# Editing a minibinder against a phytanoyl-CoA dioxygenase family protein

The target, a phytanoyl-CoA dioxygenase family protein from Paenibacillus (possibly one domain of it): MLVKPPERGAAFPMHQDAPYFPHSHHTMLAASVHLDDADDENGCLRVIPGSHKAGVLPHVGKYYLDHREFPISMGTPCPAKIGDVLFFSYLTIHGSNVNRSGRPRRNVLFQYRDAMDLPMADTHFDWGMGLMVCGENPGYFRFGQQYEYSLRPRDHM

The starting minibinder, 87 residues long: MDSSLSVSLRVKDVDDMVAIARFTLKDGRLRGRVYTIEDPEKPLAEFDVPLNPDEAIFAILKAIRKFAKVLLNKDDKNIHAYVEVQV

Backbone model:
Amino acid sequence: MLVKPPERGAAFPMHQDAPYFPHSHHTMLAASVHLDDADDENGCLRVIPGSHKAGVLPHVGKYYLDHREFPISMGTPCPAKIGDVLFFSYLTIHGSNVNRSGRPRRNVLFQYRDAMDLPMADTHFDWGMGLMVCGENPGYFRFGQQYEYSLRPRDHM
Amino acid sequence: MDSSLSVSLRVKDVDDMVAIARFTLKDGRLRGRVYTIEDPEKPLAEFDVPLNPDEAIFAILKAIRKFAKVLLNKDDKNIHAYVEVQV
């Protein structure tokens, strides 16, 4: 669950998700489920529509785009009501301003990808990751090695 | 007999790869509508189905997965999609 606390929720500078979750083919799609109403006052997401077409762009320190080239103000605000789901590509440029309101902004993020769009790092190998939503499981690959995926819950769950 | 959730959305209708889905639960029905962020008055897709309230969460999760599948633009024969939860 992603939380932007009231009156101290920090800005999230413009970025793409690809540097956080490297994958072989860049098919990943985020579905951000809103648990609160969101607007510019509580730091709603801002996106640059169509920016996925630029491919993977250079990130400063691998996390954020250059603020001078891609300020948060460049993004289109995505206000939402509780229960709304915002879909965007893992290549979509997005960010959010500080939460300056007395209201939280809470989101749950689901991510979907082509089964053959293989993860190139360990950031998505938790037990909740890699559940098939359709088709046959092609086998689980990590760094060129094939593994069988298990649906067993993690022990701490 | 079998109440199935149907979603129809073409990838070229979401060329910018940004969309918002809104769900309404009212009078034993689940309504879902999908929009671009720039034209909230003209949905790209919608459905309206009878819903058992005890199953509402699962129906919404199914709708999210179907929208994601369409946005991934996958062949119906060999669709391989993963759900990865980031918390």
């Amino acid at each position: 669950m992603l939380v932007k606390p009231p009156e101290r929720g920090a800005a999230f500078p413009m970025h793409q998700d690809a540097p956080y979750f490297p994958h072989s083919h860049h098919t990943m799609l985020a579905a951000s489920v809103h648990l609160d109403d969101a607007d510019d006052e509580n730091g709603c997401l801002r996106v640059i529509p169509g920016s996925h077409k630029a491919g993977v762009l250079p990130h400063v320190g691998k996390y954020y785009l250059d603020h001078r080239e891609f300020p948060i103000s460049m993004g289109t605000p995505c206000p939402a009501k509780i229960g709304d789901v915002l879909f965007f590509s893992y290549l979509t440029i997005h960010g959010s301003n500080v939460n300056r309101s007395g209201r939280p902004r809470r989101n749950v993020l689901f991510q979907y990808r082509d089964a053959m769009d293989l993860p190139m790092a360990d950031t998505h190998f938790d037990w909740g990751m890699g559940l098939m939503v359709c088709g046959e499981n092609p086998g689980y690959f990590r760094f060129g090695q094939q593994y069988e995926y298990s649906l067993r819950p993690r022990d701490h769950m | 007999m079998d109440s199935s959730l149907s979603v129809s959305l073409r990838v070229k209708d979401v060329d910018d790869m940004v969309a918002i889905a809104r769900f309404t639960l009212k009078d034993g029905r689940l309504r879902g509508r999908v929009y671009t962020i720039e034209d909230p008055e003209k949905p790209l897709a919608e459905f309206d189905v009878p819903l058992n309230p005890d199953e509402a969460i699962f129906a919404i999760l199914k709708a999210i997965r179907k929208f994601a599948k369409v946005l991934l633009n996958k062949d119906d024969k060999n669709i391989h999609a993963y759900v990865e939860v980031q918390v």

At the site, the binder's first strand paired with the target's strand around V85 and F87. The binder's helix lay across a largely hydrophobic surface that included target F87, F110 and Y112, and its fourth strand ran beside target M132 to C134.

All structures and outcomes here were computed, and none was tested by experiment. Each candidate carried several binder edits and was compared with the incumbent, the best design up to that point.

## F23->L and A68->L

With F23->L and A68->L in place, binding was predicted to be far weaker than for the starting design, which remained the incumbent. Binder F23 had rested on target V85 from the first strand, and A68 on target Y112 from the helix. The candidate could not be placed reliably, so crowding by the larger L68 was only a conjecture.

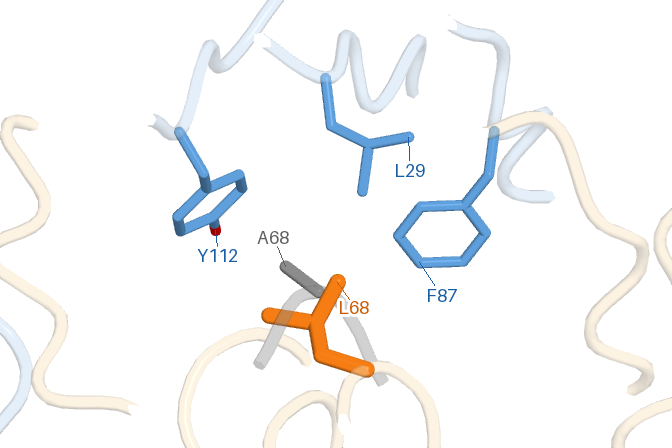
A68->L, laid onto the earlier design's pose, is shown near target L29, F87 and Y112, with the old side chain gray, the new one orange and target residues blue. Only one of the repeated predictions is pictured each time, with dashes for its possible hydrogen bonds; only those that persist from model to model count as bonds in the text.

## L61->I and A68->S

For the L61->I and A68->S candidate, expected binding was far below the incumbent's. Both edits lay in the helix. Isoleucine, which branches closer to the backbone, lost leucine's contact with target F110. Serine still touched target Y112 but brought a hydroxyl to a hydrophobic surface. Either could have been costly.

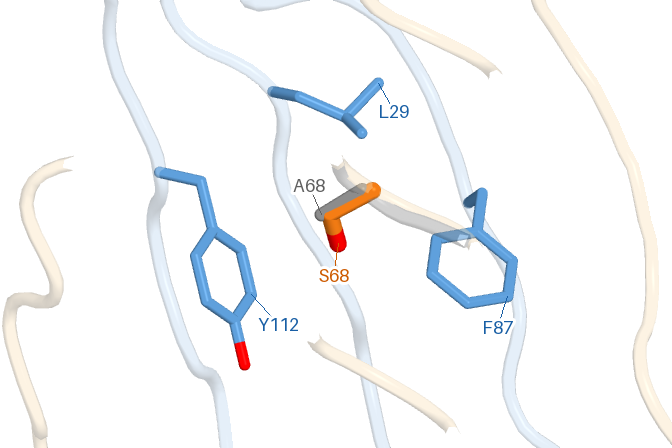
A68->S is shown with target L29, F87 and Y112.

## L71->I, N78->P, I79->L and H80->V

On making L71->I, N78->P, I79->L and H80->V, predicted binding improved, and this candidate became the incumbent. In the helix, I71 kept leucine's contacts with target L29 and F87.

The larger change was in the fourth strand. Where N78 had made no lasting contact, P78 formed a backbone hydrogen bond with target A115 and lay against G135 and P138. L79 still touched target C134 and added backbone bonds to it and V133. V80 bonded to the backbone of target R113 and nestled among R113, A115, G130, L131 and Y149, whereas histidine had touched A115 and M132. Better seating of this strand probably explained the gain, though no edit could be credited alone.

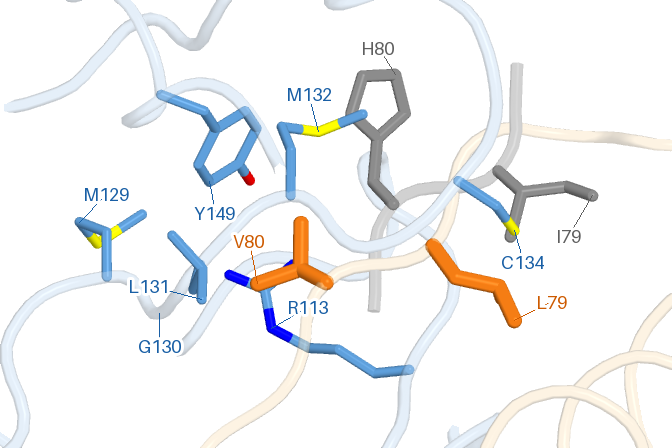
H80->V and I79->L are shown near target R113, L131, C134 and Y149, with the old binder laid onto the new pose.

## A19->V and A21->G

With A19->V and A21->G in place, predicted binding was far weaker than the incumbent's, and no dependable pose emerged. These first-strand alanines had made backbone bonds with target F87 and V85, respectively. Valine added bulk and glycine added flexibility, either of which might have disturbed the pairing.

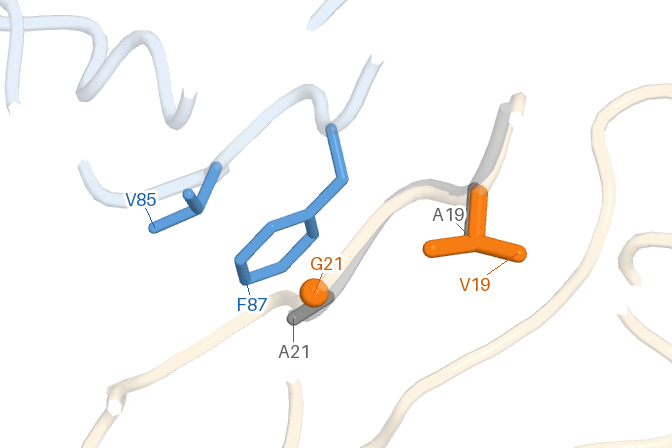
A21->G and A19->V are shown with target V85 and F87.

## M17->S and L61->F

The M17->S and L61->F candidate was expected to bind far more weakly than the incumbent. In the loop before the first strand, methionine had lain against target H52 and S89 and bonded to the S89 backbone. The short serine only grazed target P49, and neighboring binder D16 lost several contacts. Since F61 still reached target F110, the loop was the likelier culprit.

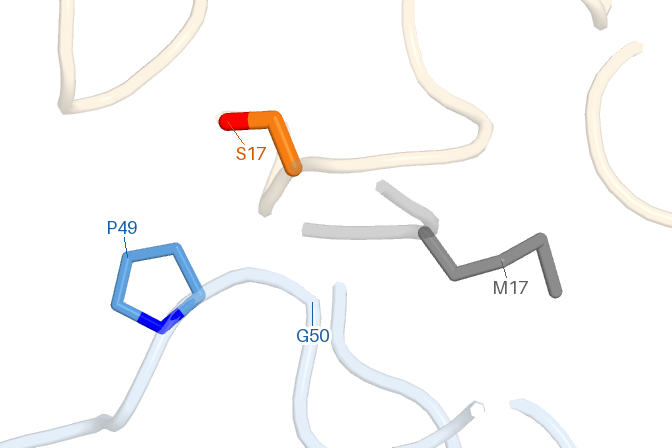
M17->S is shown near target P49 and G50, with the old binder laid onto the new pose.

## K77->F and L79->V

Predicted binding suffered with K77->F and L79->V, and the incumbent stood. Loop position 77 hardly met the target as either residue. V79 kept the backbone bonds and added contact with target Y112 and V133, but binder Y82 lost touch with target M28 and G130. A gain at one position may have come at the expense of the strand farther along.

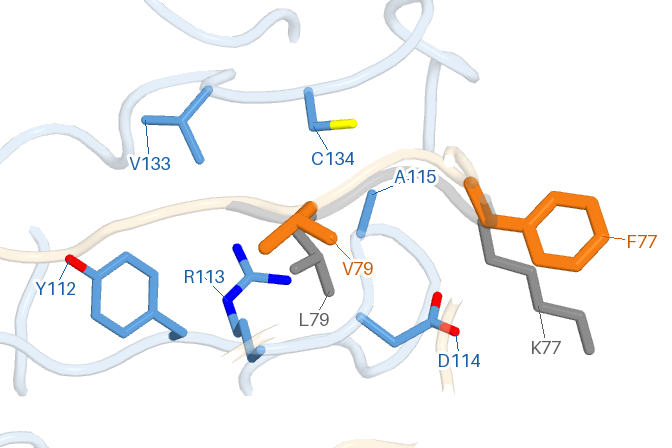
L79->V and K77->F are shown with target Y112, D114, V133 and C134.

## F67->Y and L72->W

With F67->Y and L72->W in place, modelled binding was far weaker than the incumbent's. In the helix, F67 had leaned on target F87, and L72 on target L29 and Y112. The added hydroxyl or the bulky indole may have fitted this surface poorly, but there was no trustworthy pose to check.

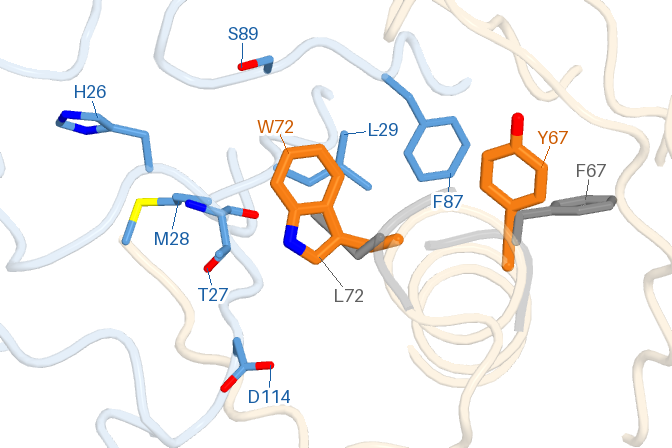
L72->W and F67->Y are shown near target T27, L29, F87 and D114.

## D16->S and E84->G

For the D16->S and E84->G candidate, expected binding was stronger than the incumbent's, and both loop edits were carried forward. S16 kept aspartate's hydrogen bonds with target G50 and H52 and its contact with P49. G84 gave up a backbone bond to target L109, while binder V34 gained contact with target F87, and binder P78 with target M132. Shedding negative charge or loosening a loop may have helped, but the contacts did not settle the cause.

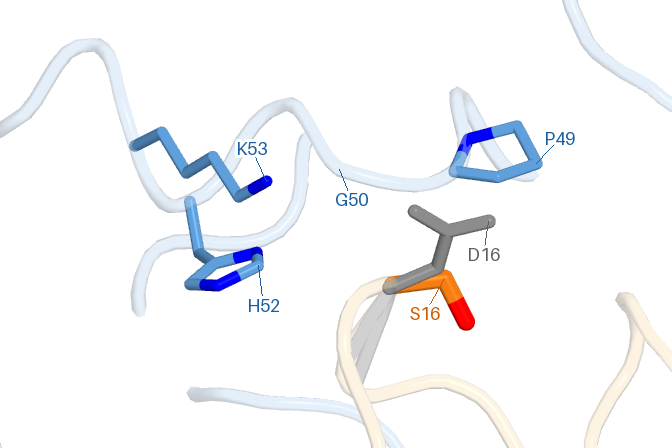
D16->S is shown with target P49, G50, H52 and K53.

## I20->V and L72->F

Predicted binding declined with I20->V and L72->F, so neither was kept. The shorter V20 only brushed target D84, on which isoleucine had rested. F72 reached beyond target L29 to T27 and R113, but nearby binder K74 lost its salt bridge with target D114. The ring may have displaced that end of the helix.

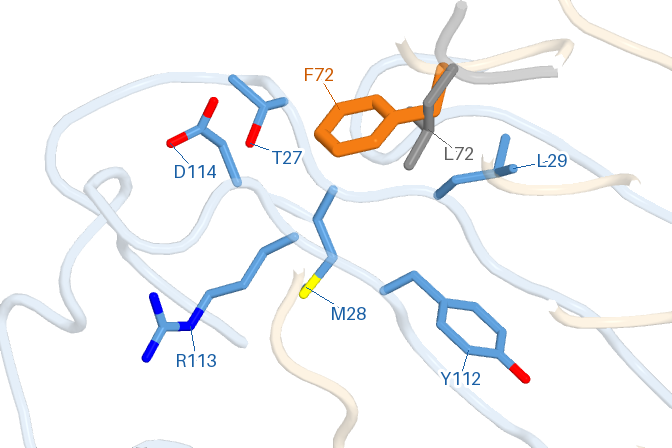
L72->F is shown near target T27, L29, R113 and D114.

## A19->L, A21->E, A81->N and V87->I

With A19->L, A21->E, A81->N and V87->I in place, binding was predicted to be weaker than the incumbent's. All three strand positions kept their backbone bonds, and the terminal residue still scarcely reached target L2. However, binder M17 let go of target S89, and binder R22 came near the like-charged target K81. N81 also set a polar amide against target Y112 and V133, a plausible further cost.

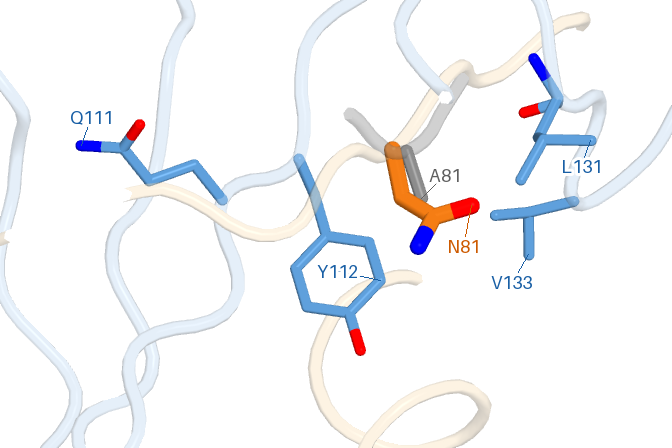
A81->N is shown with target Q111, Y112, L131 and V133.

## A21->E, I71->A, L79->Y and V80->A

The candidate with A21->E, I71->A, L79->Y and V80->A was expected to bind far more weakly than the incumbent, and its position on the target was unresolved. The alanines trimmed side chains that had met target L29 and F87 (from I71) and the surface around R113 and L131 (from V80). Tyrosine added bulk beside target C134. E21 had been compatible with a pose in the preceding candidate, so it was probably not the sole cause.

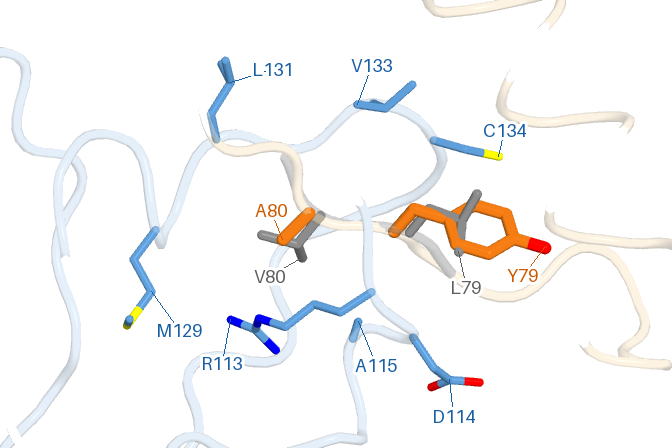
V80->A and L79->Y are shown near target R113, A115, L131 and C134.

## S16->Y, A19->L, L61->G and F67->L

Under S16->Y, A19->L, L61->G and F67->L, predicted binding suffered relative to the incumbent. Y16 touched target P49 but lost the bonds to G50 and H52, and G61 had no side chain to reach target F110. L19 kept its backbone bond to target F87, and L67 still lay on that ring. This loss was smaller than with L61->I and A68->S, suggesting that missing F110 did not alone explain the earlier result.

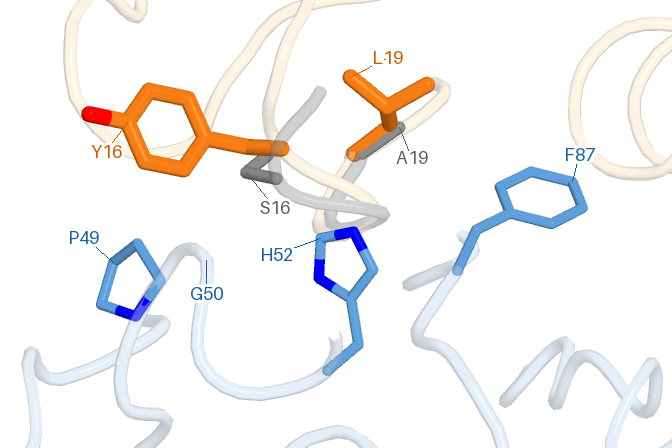
S16->Y and A19->L are shown with target P49, G50, H52 and F87.

## R22->M and L79->I

With R22->M and L79->I in place, computed binding was far weaker than the incumbent's. Methionine still touched target D84 from the first strand but, being neutral, could not keep arginine's salt bridge. I79 preserved the backbone bonds and added contact with target Y112 and V133, while binder P78 slipped off target M132. The missing charge was a reasonable suspect, though it was not isolated.

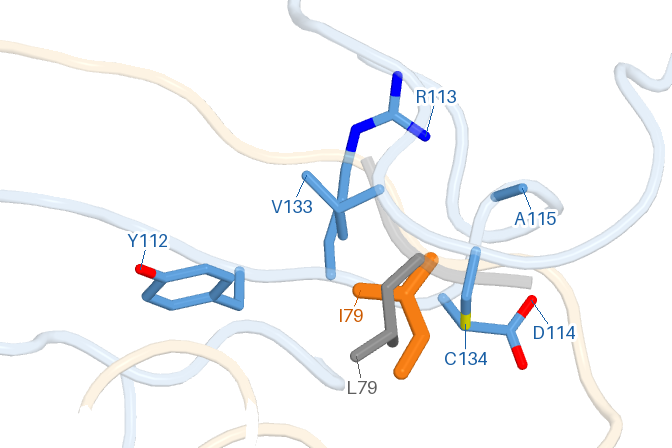
L79->I is shown near target Y112, V133 and C134.

## A19->K and P78->G

For the A19->K and P78->G candidate, expected binding fell far short of the incumbent's. G78 kept the backbone bond to target A115 but lost the proline ring's contacts with target M132, G135, E136 and P138. K19 stayed paired with target F87 and lay against it, yet binder S16 and M17 lost their backbone bonds to target G50 and S89. Both ends of the interface appeared to have loosened.

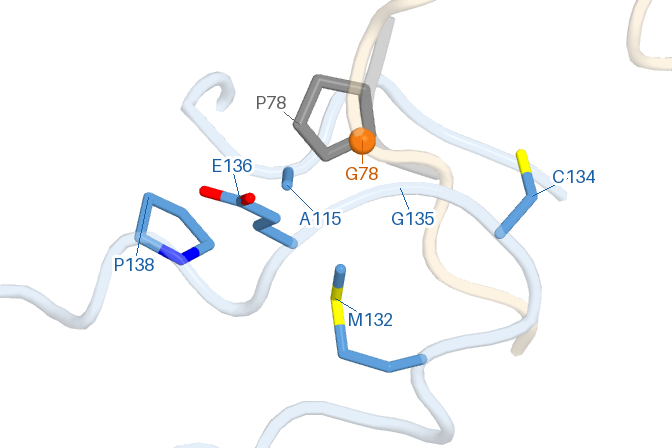
P78->G is shown with target A115, M132, G135, E136 and P138.

## M17->L, L79->I, V80->L and Q86->N

Predicted binding dropped below the incumbent's with M17->L, L79->I, V80->L and Q86->N. L17 reproduced methionine's contacts, and I79 kept its backbone bonds. L80 gained target M132 but lost L131 and Y149, suggesting that the compact valine fitted better. Near the binder's end, the shorter N86 barely reached target M1, which glutamine had touched.

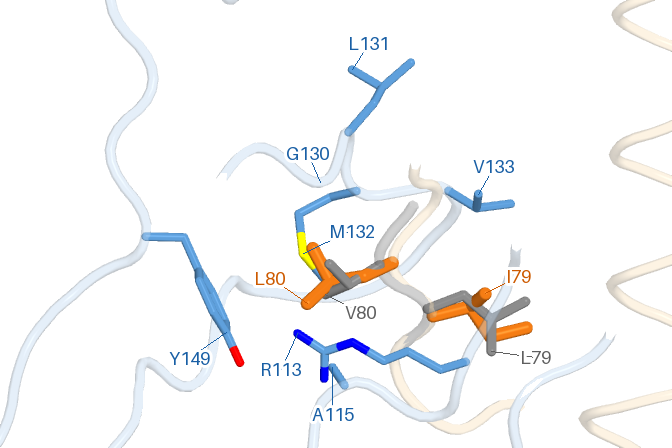
V80->L and L79->I are shown near target R113, L131, M132, V133 and Y149.

## M17->I and V34->I

With M17->I and V34->I in place, binding was predicted to be far weaker than the incumbent's. In the second strand, I34 met target F87 as valine had. I17 still touched target H52 and S89 but lost the S89 backbone bond, and binder S16 lost its bond to target G50. Branching next to the backbone may have distorted a loop that had accommodated methionine and leucine.

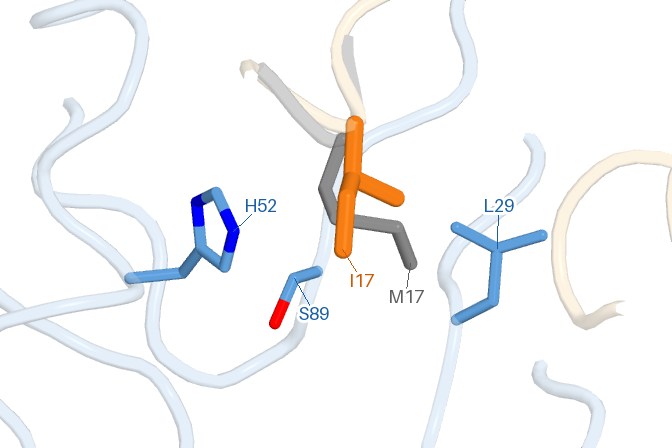
M17->I is shown with target L29, H52 and S89.

## R22->K and K69->Q

The R22->K and K69->Q candidate was expected to bind more strongly than the incumbent, and it took over. Lysine retained the salt bridge with target D84, and in the helix, neutral Q69 lay on target C134 as K69 had. Binder R65 lost a hydrogen bond to target V133, and binder M17 lost its packing against target S89. The contacts did not explain the gain.

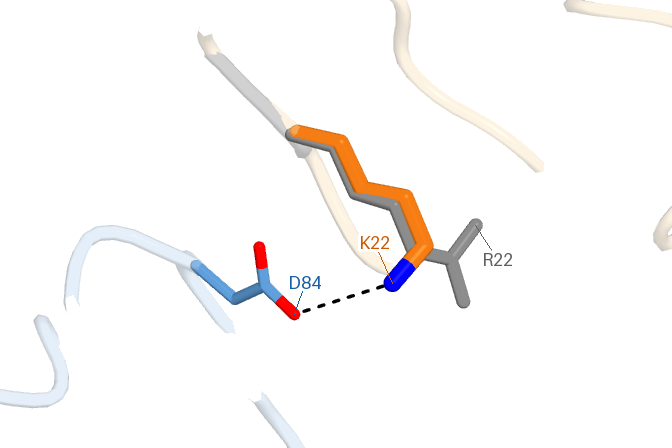
R22->K is shown with target D84.

## A21->F, R65->Y, P78->N and V87->Y

Predicted binding suffered greatly with A21->F, R65->Y, P78->N and V87->Y, leaving the incumbent in place. F21 added contact with target V85, but neighboring binder I20 left target D84. In the helix, Y65 lost arginine's contact with target V133. N78 gained a hydrogen bond to target E136 but lost P138, and the terminal Y87 moved from target F21 to L2, V3 and F12. The new contacts apparently did not make up for the disturbed fit.

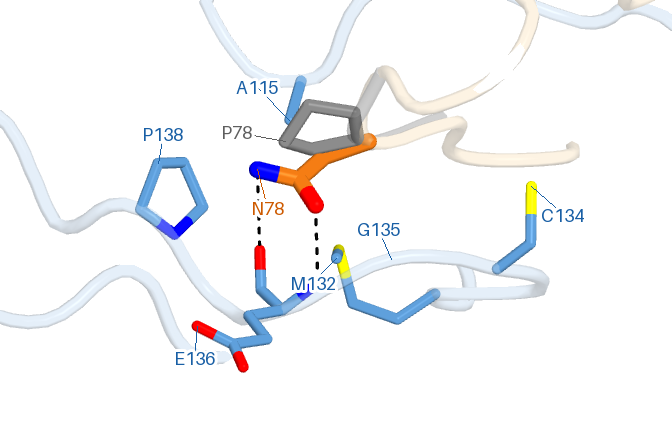
P78->N is shown with target A115, M132, G135, E136 and P138.

## The final design

The best design overall was the R22->K and K69->Q candidate: MDSSLSVSLRVKDVDSMVAIAKFTLKDGRLRGRVYTIEDPEKPLAEFDVPLNPDEAIFAILKAIRKFAQVILNKDDKPLVAYVGVQV

It also carried D16->S, L71->I, N78->P, I79->L, H80->V and E84->G. Its interface was modelled with confidence, and it was predicted to bind far more strongly than the starting design.

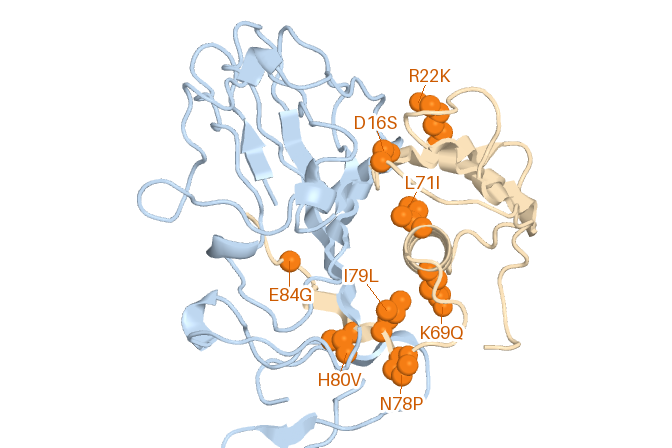
The whole final complex is shown with the target pale blue, the binder pale orange and side chains that differ from the start as orange spheres.

## What this target wants from a binder

The predictions favored backbone pairing on either side of a hydrophobic helix face. Because edits always came in groups, the preferences at single positions remained inferences.

On one side, binder positions 16 to 22 followed target G50, S89, F87, V85 and D84. The favored pattern was a small polar residue at 16, methionine at 17, alanines at 19 and 21, and a positive charge at 22. On the other side, binder P78, L79, V80 and A81 bonded to the backbone of target R113, A115 and L131 to C134, with proline and valine supplying compact nonpolar contacts. Binder Y82 extended this stretch through hydrogen bonds to target H23, Q111 and R113.

Between them, binder L61, I64, F67, A68, I71 and L72 covered target L29, F87, F110 and Y112, with salt bridges from binder D15 to target K53 and binder K74 to target D114 at the margins.

The predictions argued against aromatic bulk at 72, replacing the alanines at 19, 21 or 68, serine or isoleucine at 17, removing the charge at 22, and exchanging P78, L79 or V80. Larger side chains often added contacts without improving predicted binding, so the designs to prefer were those that kept the paired backbones and neighboring contacts intact.